# Redesigning a minibinder against a Bordetella DUF7716 protein

The starting design was a helical minibinder of 94 residues that lay against a DUF7716 domain-containing protein from Bordetella, touching it with its second and third helices.

Target sequence: MVQLEIGKFYPIEELISLVRAGADRDVVYSLYAHSGAESAYGGMLLFVGHTGDVEDDAEIPPEIVTRAGLAYFYNADQFQDVVDLAYNQKPDASTQEVINCLNHYAEKDDFLDLV

Starting binder: MEEYFKRLKEIRKELEKGKIEKALEDMKDLLFDIIRDVENLSEKDKARAIDLLHRVKKKSKKPVSEEEVDDLIDILFRILDQIEEDQKELEKLQ

Modelled complex:
Amino acid sequence: MVQLEIGKFYPIEELISLVRAGADRDVVYSLYAHSGAESAYGGMLLFVGHTGDVEDDAEIPPEIVTRAGLAYFYNADQFQDVVDLAYNQKPDASTQEVINCLNHYAEKDDFLDLV
Amino acid sequence: MEEYFKRLKEIRKELEKGKIEKALEDMKDLLFDIIRDVENLSEKDKARAIDLLHRVKKKSKKPVSEEEVDDLIDILFRILDQIEEDQKELEKLQ
């Protein structure tokens, strides 16, 4: 079993590779990015953190996320699903093609066809 | 759980009447209530609900089609189904 480390930054390329290899499919986590990030891009750093909570009328992210100026970026299950579907469609997909699929799903709630 | 399903069905009816912004606002309210109030909500189910909440907030900031909102409603139905299934499994352990 390949493991991601909660509380660590990963370049998106490395994260895609680890997730493709089956990293931490039975562990719940969320992906966070710099609070100005609107889409994924090559070389982007993603923080692997615990999922936040809701209290009263407010979302309560993990303290380290708030302290580091990070914002929610992607759900782990959806990130994993998109990576899996991209490589199922096209086993030799480039990392950029997988990033395009991640952005398409985030924007359209739909998978991008690579073939 | 029945009350959440009922509220979601009403949101779909609002969307069918073309009330896109109302449907999105009601979805946000429903998601907050689910995340806050559902007992024994698993971490995985909570993560999925929080993700959908972020997606609904994002859609609220720009013009969206009825189809786009209907897709979000479908996702929320699936989340509620999973929560209900998980609660039934928890009851078997007791």
């Amino acid at each position: 079993m390949v493991q991601l480390e909660i509380g660590k930054f990963y370049p998106i390329e490395e994260l895609i590779s680890l997730v493709r290899a089956g990293a931490d499919r039975d562990v719940v986590y969320s992906l966070y990015a710099h609070s100005g990030a609107e889409s994924a891009y090559g070389g982007m750093l993603l923080f692997v953190g615990h999922t936040g909570d809701v209290e009263d009328d407010a979302e309560i992210p993990p303290e380290i996320v708030t302290r580091a100026g990070l914002a929610y970026f992607y759900n782990a299950d959806q990130f994993q699903d998109v990576v899996d579907l991209a490589y199922n469609q096209k086993p030799d997909a480039s990392t950029q093609e997988v990033i395009n699929c991640l952005n398409h799903y985030a924007e359209k709630d739909d998978f991008l066809d690579l073939v | 759980m029945e009350e959440y399903f009922k509220r979601l069905k009403e949101i779909r009816k609002e969307l069918e009447k073309g009330k896109i912004e109302k449907a999105l606002e009601d979805m946000k309210d429903l998601l907050f209530d689910i995340i806050r109030d559902v007992e024994n909500l698993s971490e995985k189910d909570k993560a999925r609900a929080i993700d959908l909440l972020h997606r609904v907030k994002k859609k609220s900031k720009k013009p969206v089609s009825e189809e786009e909102v209907d897709d979000l409603i479908d996702i929320l139905f699936r989340i509620l189904d999973q929560i209900e299934e998980d609660q039934k499994e928890l009851e078997k352990l007791q």

From helix 2, the binder's Phe32, Ile35 and Arg36 met the target's acidic stretch between Val54 and Ala58. Helix 3 ran from the target's Val28, past Tyr72 and Gln78, to Asp109, pairing several basic side chains with target carboxylates along the way.

All structures here were computer models, and every effect on binding was predicted from them rather than measured. Each candidate was built on the best design so far, called the current lead.

## Candidate 1

Changing lysine 59 to arginine, in helix 3, was predicted to be neutral. Both side chains hydrogen-bonded to the backbone of the target's Glu107 and formed a salt bridge with its Asp109, so either positive group seemed adequate. Lysine stayed.

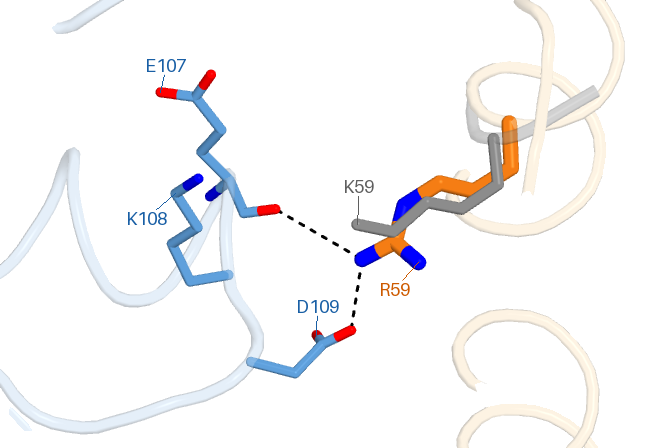
Lysine 59 to arginine near target Glu107 and Asp109, with the old side chain gray, the new one orange and target residues blue. Throughout, dashed lines are the polar contacts of just the one model drawn; some don't hold up in repeat predictions, and the text doesn't count them.

## Candidate 2

The arginine 36 to glutamine variant behaved as an improved binder in the models. From helix 2, arginine had hydrogen-bonded to the backbone of the target's Asp56. Glutamine kept that bond, added bonds to the backbone and side chain of Asp57, and rested against Val54.

The shorter amide probably fitted this turn better, enough to offset the binder's Asp33 now lying near the like-charged target Asp57 and its Lys46 losing packing against target Asp53. This became the current lead.

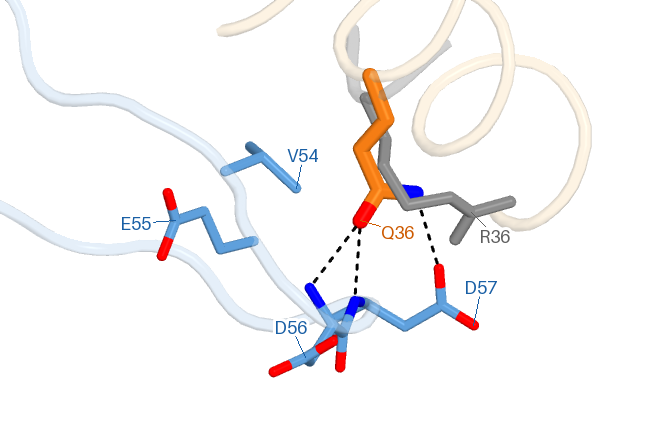
Arginine 36 to glutamine beside target Val54, Asp56 and Asp57.

## Candidate 3

Next came aspartate 51 to glutamine, and the computed verdict was a severely impaired binder. From the middle of helix 3, aspartate had hydrogen-bonded to the target's Tyr72 and Gln78 and nestled against Asn75. Glutamine held only Asn75, and the binder's Arg55 also lost its bond to target Gln78. The site apparently needed a short carboxylate to accept those hydrogen bonds.

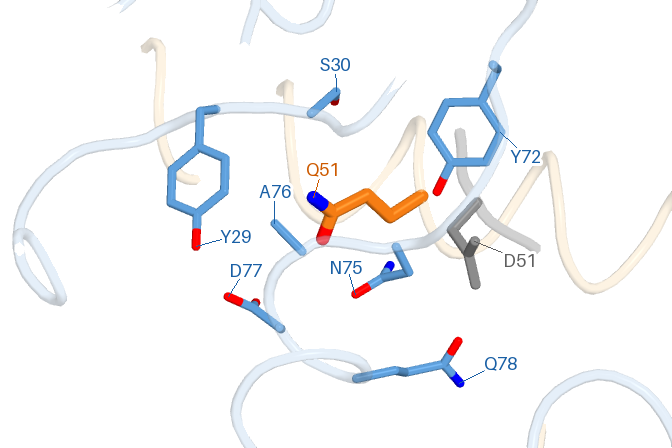
Aspartate 51 to glutamine among target Tyr72, Asn75 and Gln78.

## Candidate 4

Substituting histidine 54 to phenylalanine was a predicted setback. Both rings lay against the target's Glu59 and Tyr72, but only histidine could hydrogen-bond to Glu59. Ring shape alone seemed insufficient beside that carboxylate.

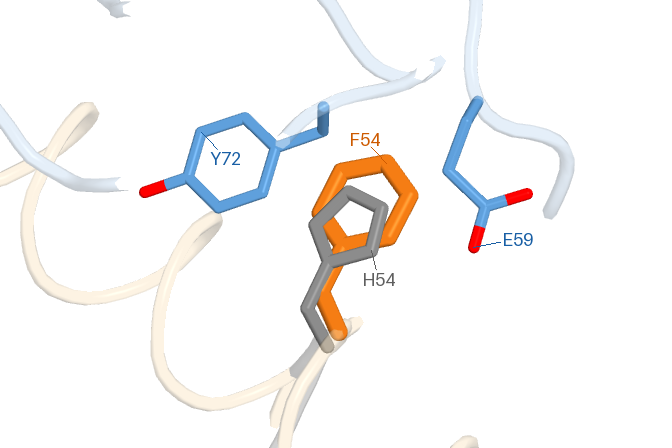
Histidine 54 to phenylalanine against target Glu59 and Tyr72.

## Candidate 5

A variant combining isoleucine 35 to glutamate, glutamate 43 to lysine and aspartate 51 to glutamate modelled as a badly compromised binder, with no reliable placement on the target. The original residues had touched the target's Val54, Val28 and the Tyr72/Gln78 site, respectively. Putting charge against a valine or lengthening the central acid could have hurt, but the effects could not be separated.

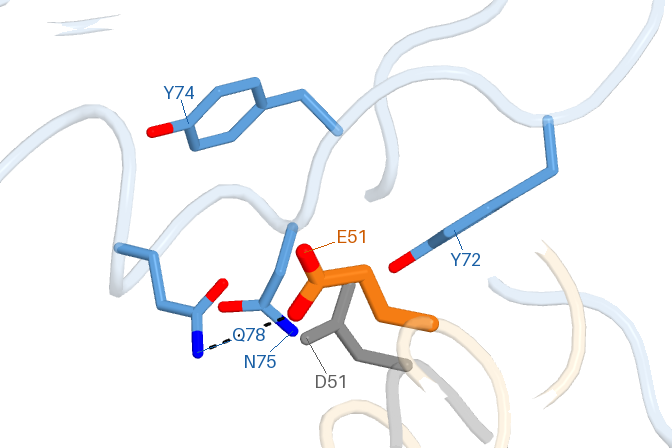
Aspartate 51 to glutamate near target Tyr72, Asn75 and Gln78.

## Candidate 6

For alanine 47 to histidine, aspartate 51 to serine and histidine 54 to glutamine together, the predicted verdict was heavy impairment. No trustworthy complex emerged. The substitutions added bulk against the target's Thr51 while replacing the hydrogen-bonding partners of its Tyr72, Gln78 and Glu59, so none could be blamed alone.

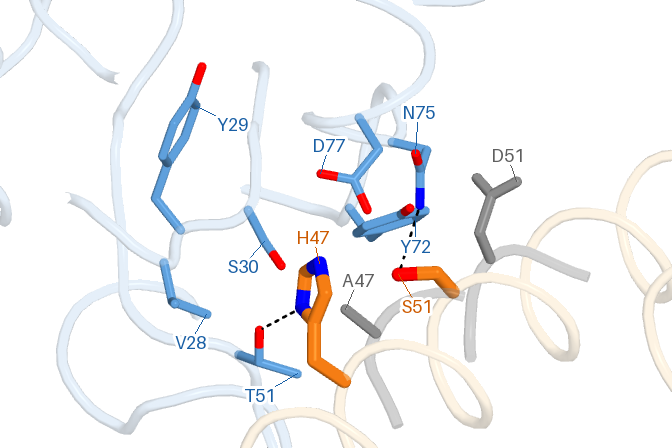
Alanine 47 to histidine and aspartate 51 to serine near target Thr51, Tyr72 and Asn75.

## Candidate 7

Changing isoleucine 50 to asparagine came out as a computed setback. In the current lead, isoleucine only grazed the target from Thr51 to Val54. Asparagine settled against Thr51, but the binder's Gln36 lost its bond to the side chain of target Asp57, and its Arg48 lost a salt bridge to target Asp77. The isoleucine may have helped seat the helices despite its light touch.

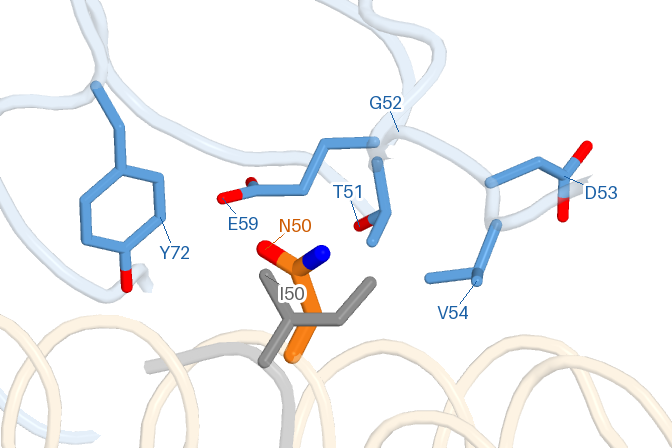
Isoleucine 50 to asparagine beside target Thr51, Gly52, Asp53 and Val54.

## Candidate 8

The variant with phenylalanine 32 to histidine, isoleucine 50 to valine and arginine 55 to tyrosine behaved as a far weaker binder in prediction, and its position on the target was unresolved. It altered two hydrophobic residues near the target's Val54 and removed the charge that had paired with target Asp109. Their separate costs remained unknown.

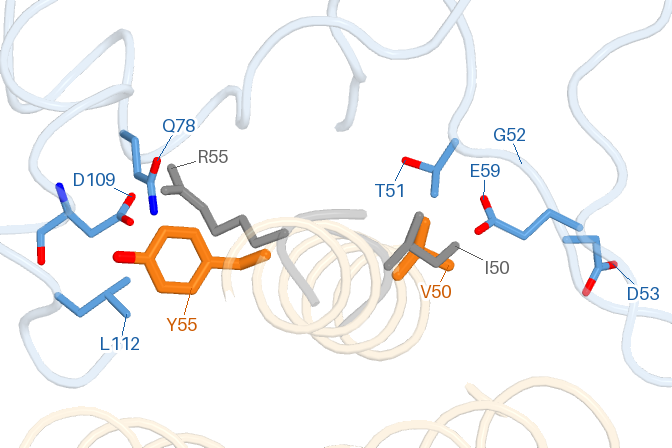
Arginine 55 to tyrosine and isoleucine 50 to valine near target Gly52, Gln78 and Asp109.

## Candidate 9

Arginine 55 to glutamine, tried alone, received a computed verdict of impaired binding. Arginine had hydrogen-bonded to the target's Gln78 and Ala106 backbone, leaned on Tyr105 and formed a salt bridge with Asp109. Glutamine merely brushed Gln78, probably lacking the reach and charge to span these partners. A new bond from binder Lys58 to the target's Ala106 backbone did not compensate.

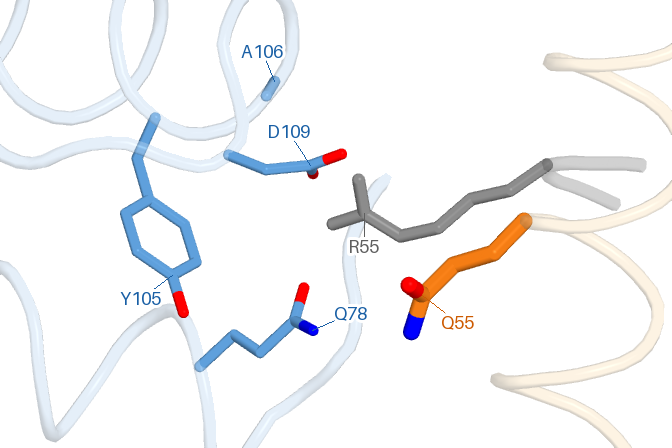
Arginine 55 to glutamine among target Gln78, Tyr105, Ala106 and Asp109.

## Candidate 10

The prediction for histidine 54 to methionine was a setback. Like phenylalanine, methionine kept contact with the target's Glu59 and Tyr72 but gave up the hydrogen bond to Glu59. Two differently shaped nonpolar replacements thus pointed to that bond as histidine's advantage.

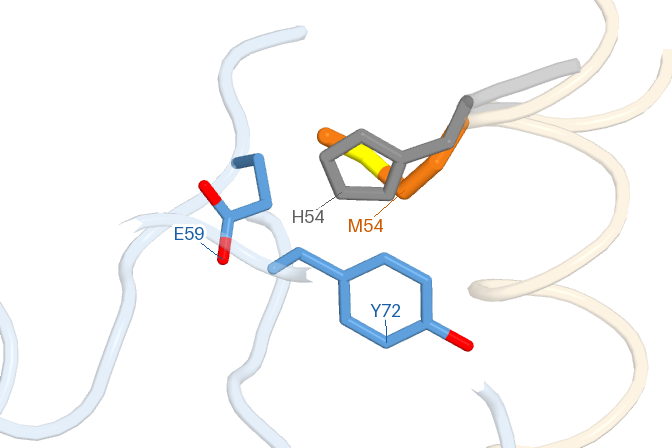
Histidine 54 to methionine beside target Glu59 and Tyr72.

## Candidate 11

The phenylalanine 32 to methionine variant modelled as equivalent to the current lead. Methionine still covered the target's Val54 and Asp57, though not Ala58, and binder Ile50 gained contact with target Gly52. Hydrophobic bulk seemed to suffice here without a ring. Phenylalanine was retained.

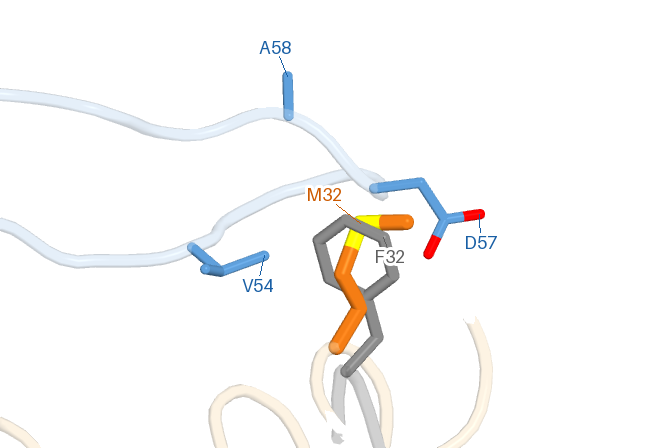
Phenylalanine 32 to methionine over target Val54, Asp57 and Ala58.

## Candidate 12

For glutamate 43 to leucine, the predicted verdict was an equivalent binder. Either side chain rested on the target's Val28 from the start of helix 3. The charge appeared unnecessary, yet a hydrophobic replacement brought no clear gain, and glutamate stayed.

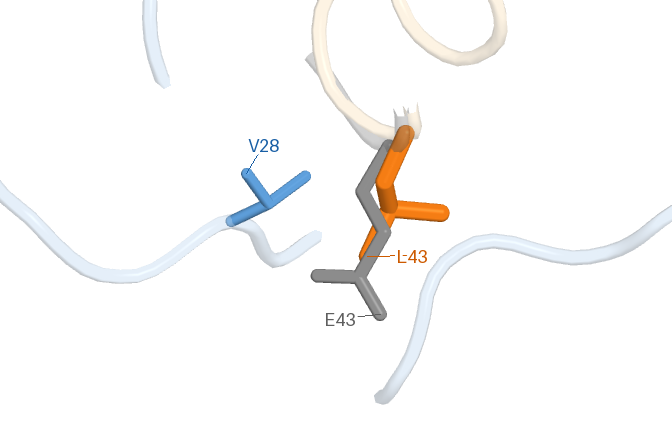
Glutamate 43 to leucine next to target Val28.

## Candidate 13

Changing alanine 47 to phenylalanine was a major predicted setback, leaving no dependable binding arrangement. Alanine's methyl group had sat against the target's Thr51, where a ring probably had no room. That reading also fitted the earlier combination containing histidine here.

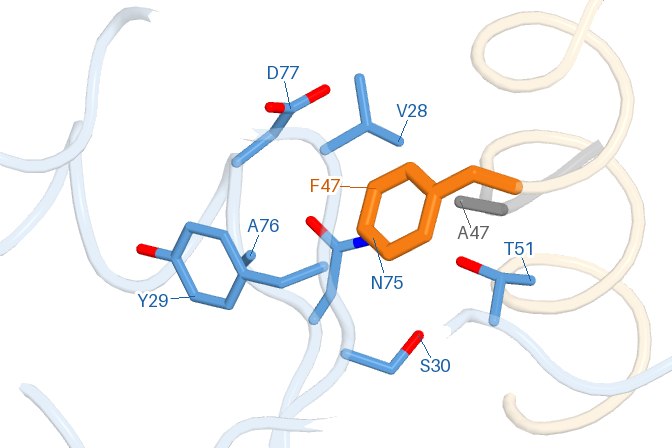
Alanine 47 to phenylalanine near target Val28, Thr51 and Asn75.

## Candidate 14

The lysine 44 to arginine variant behaved as a better binder in the calculations. Lysine had lain against the target's Asp77 and formed a salt bridge with it. Arginine preserved the bridge, touched Val28 and hydrogen-bonded to the backbone of Arg25. Its longer, forked side chain apparently tied Asp77 to the neighboring target loop. This became the current lead, with Gln36 carried along.

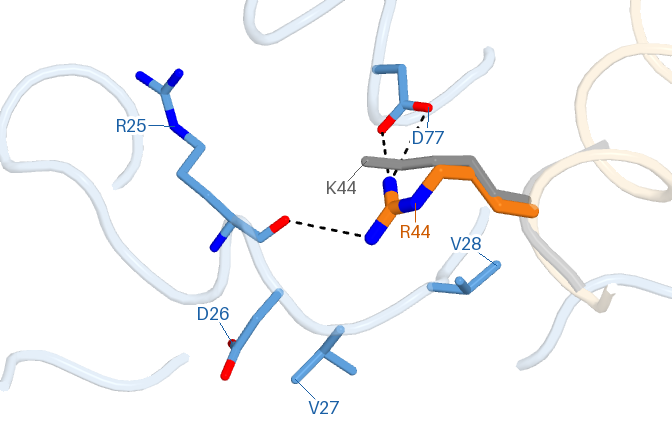
Lysine 44 to arginine among target Arg25, Val28 and Asp77.

## Candidate 15

Arginine 44 to leucine, leucine 53 to phenylalanine and arginine 55 to leucine together drew a predicted verdict of severe impairment, with no credible docked structure. The binder's Leu53 had made no consistent target contact, whereas the arginines had paired with target Asp77 and Asp109. Losing those charges was a plausible cause, though this candidate could not establish it.

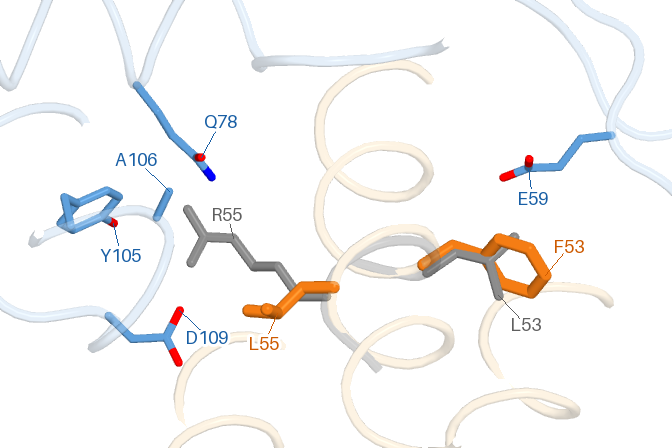
Arginine 55 to leucine and leucine 53 to phenylalanine, laid onto the earlier design's pose near target Glu59, Gln78 and Asp109.

## Candidate 16

Combining methionine 27 to leucine, glutamate 39 to lysine and arginine 48 to phenylalanine gave a predicted improvement. Binder positions 27, in helix 2, and 39, in a loop, had no lasting target contact before or after. Position 48 traded a salt bridge with the target's Asp77 for ring packing against Asn75 and Asp77.

With the binder's Arg44 still pairing with that aspartate, covering the surface may have been worth more than additional charge. However, no substitution was tested alone, and the other two could have helped through folding or overall charge. All three entered the current lead.

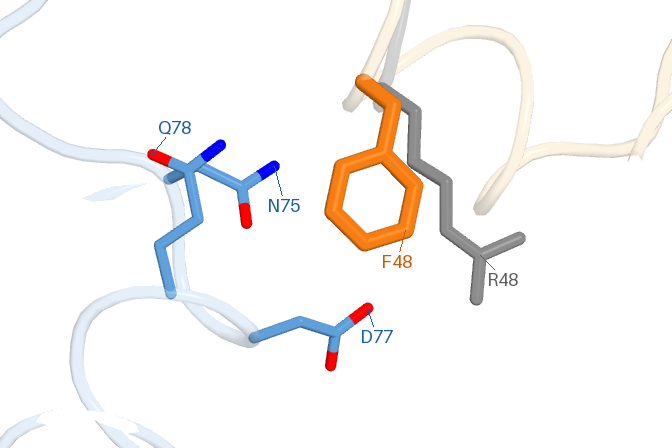
Arginine 48 to phenylalanine beside target Asn75, Asp77 and Gln78.

## Candidate 17

The arginine 55 to isoleucine variant modelled as a greatly compromised binder. Arginine's hydrogen bonds to the target's Gln78 and Ala106 backbone gave way to a nonpolar contact with Phe111. The binder's Asp51 also lost its bond to Gln78, and its Arg44 and Phe48 lost some packing. As with glutamine, the result suggested that a long hydrogen-bond donor supported the surrounding network.

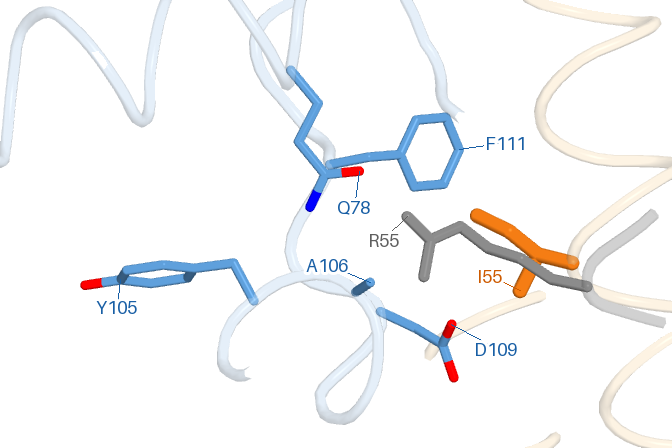
Arginine 55 to isoleucine near target Gln78, Ala106 and Phe111.

## Candidate 18

For glutamate 43 to isoleucine, the computed verdict was equivalent binding. Isoleucine met the target's Val28 as glutamate and leucine had, and a new contact between binder Leu53 and target Glu59 brought no evident benefit. The position again looked tolerant, and glutamate stayed.

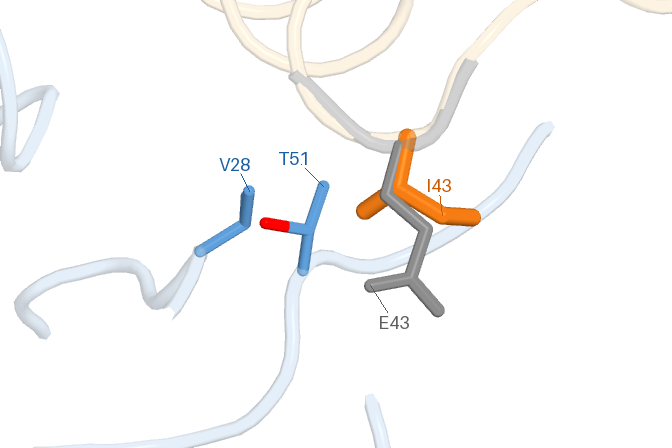
Glutamate 43 to isoleucine near target Val28 and Thr51.

## The resulting design

The best design overall was candidate 16, which carried Leu27, Gln36, Lys39, Arg44 and Phe48. Its interface was modelled with confidence, and it was predicted to bind far better than the start.

Final binder: MEEYFKRLKEIRKELEKGKIEKALEDLKDLLFDIIQDVKNLSERDKAFAIDLLHRVKKKSKKPVSEEEVDDLIDILFRILDQIEEDQKELEKLQ

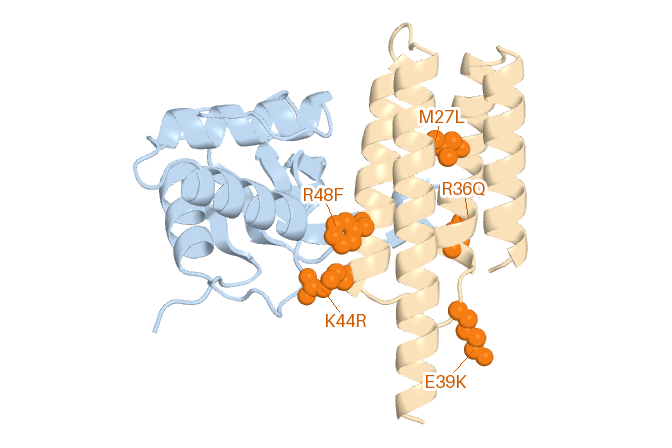
The whole final complex, with the target pale blue, the binder pale orange and side chains that differ from the start as orange spheres.

## What this target wants from a binder

The predictions favored a polar center on binder helix 3: a short carboxylate at 51 for the target's Tyr72 and Gln78, a hydrogen-bonding histidine at 54 for its Glu59, and arginine at 55 reaching its Gln78 and the backbone around Ala106. On the flanks, they preferred glutamine at 36 for the target's Asp56/Asp57 turn and arginine at 44 for its Asp77 and Val28. Phenylalanine suited binder position 48, though only as part of a combination.

The models also favored keeping binder position 47 small and positions 32 and 50 hydrophobic, while 43 and 59 tolerated the replacements tried. The changes to avoid were bulk at 47, a longer side chain at 51, a polar swap at 50, and trading the hydrogen bonds at 54 or 55 for nonpolar contact.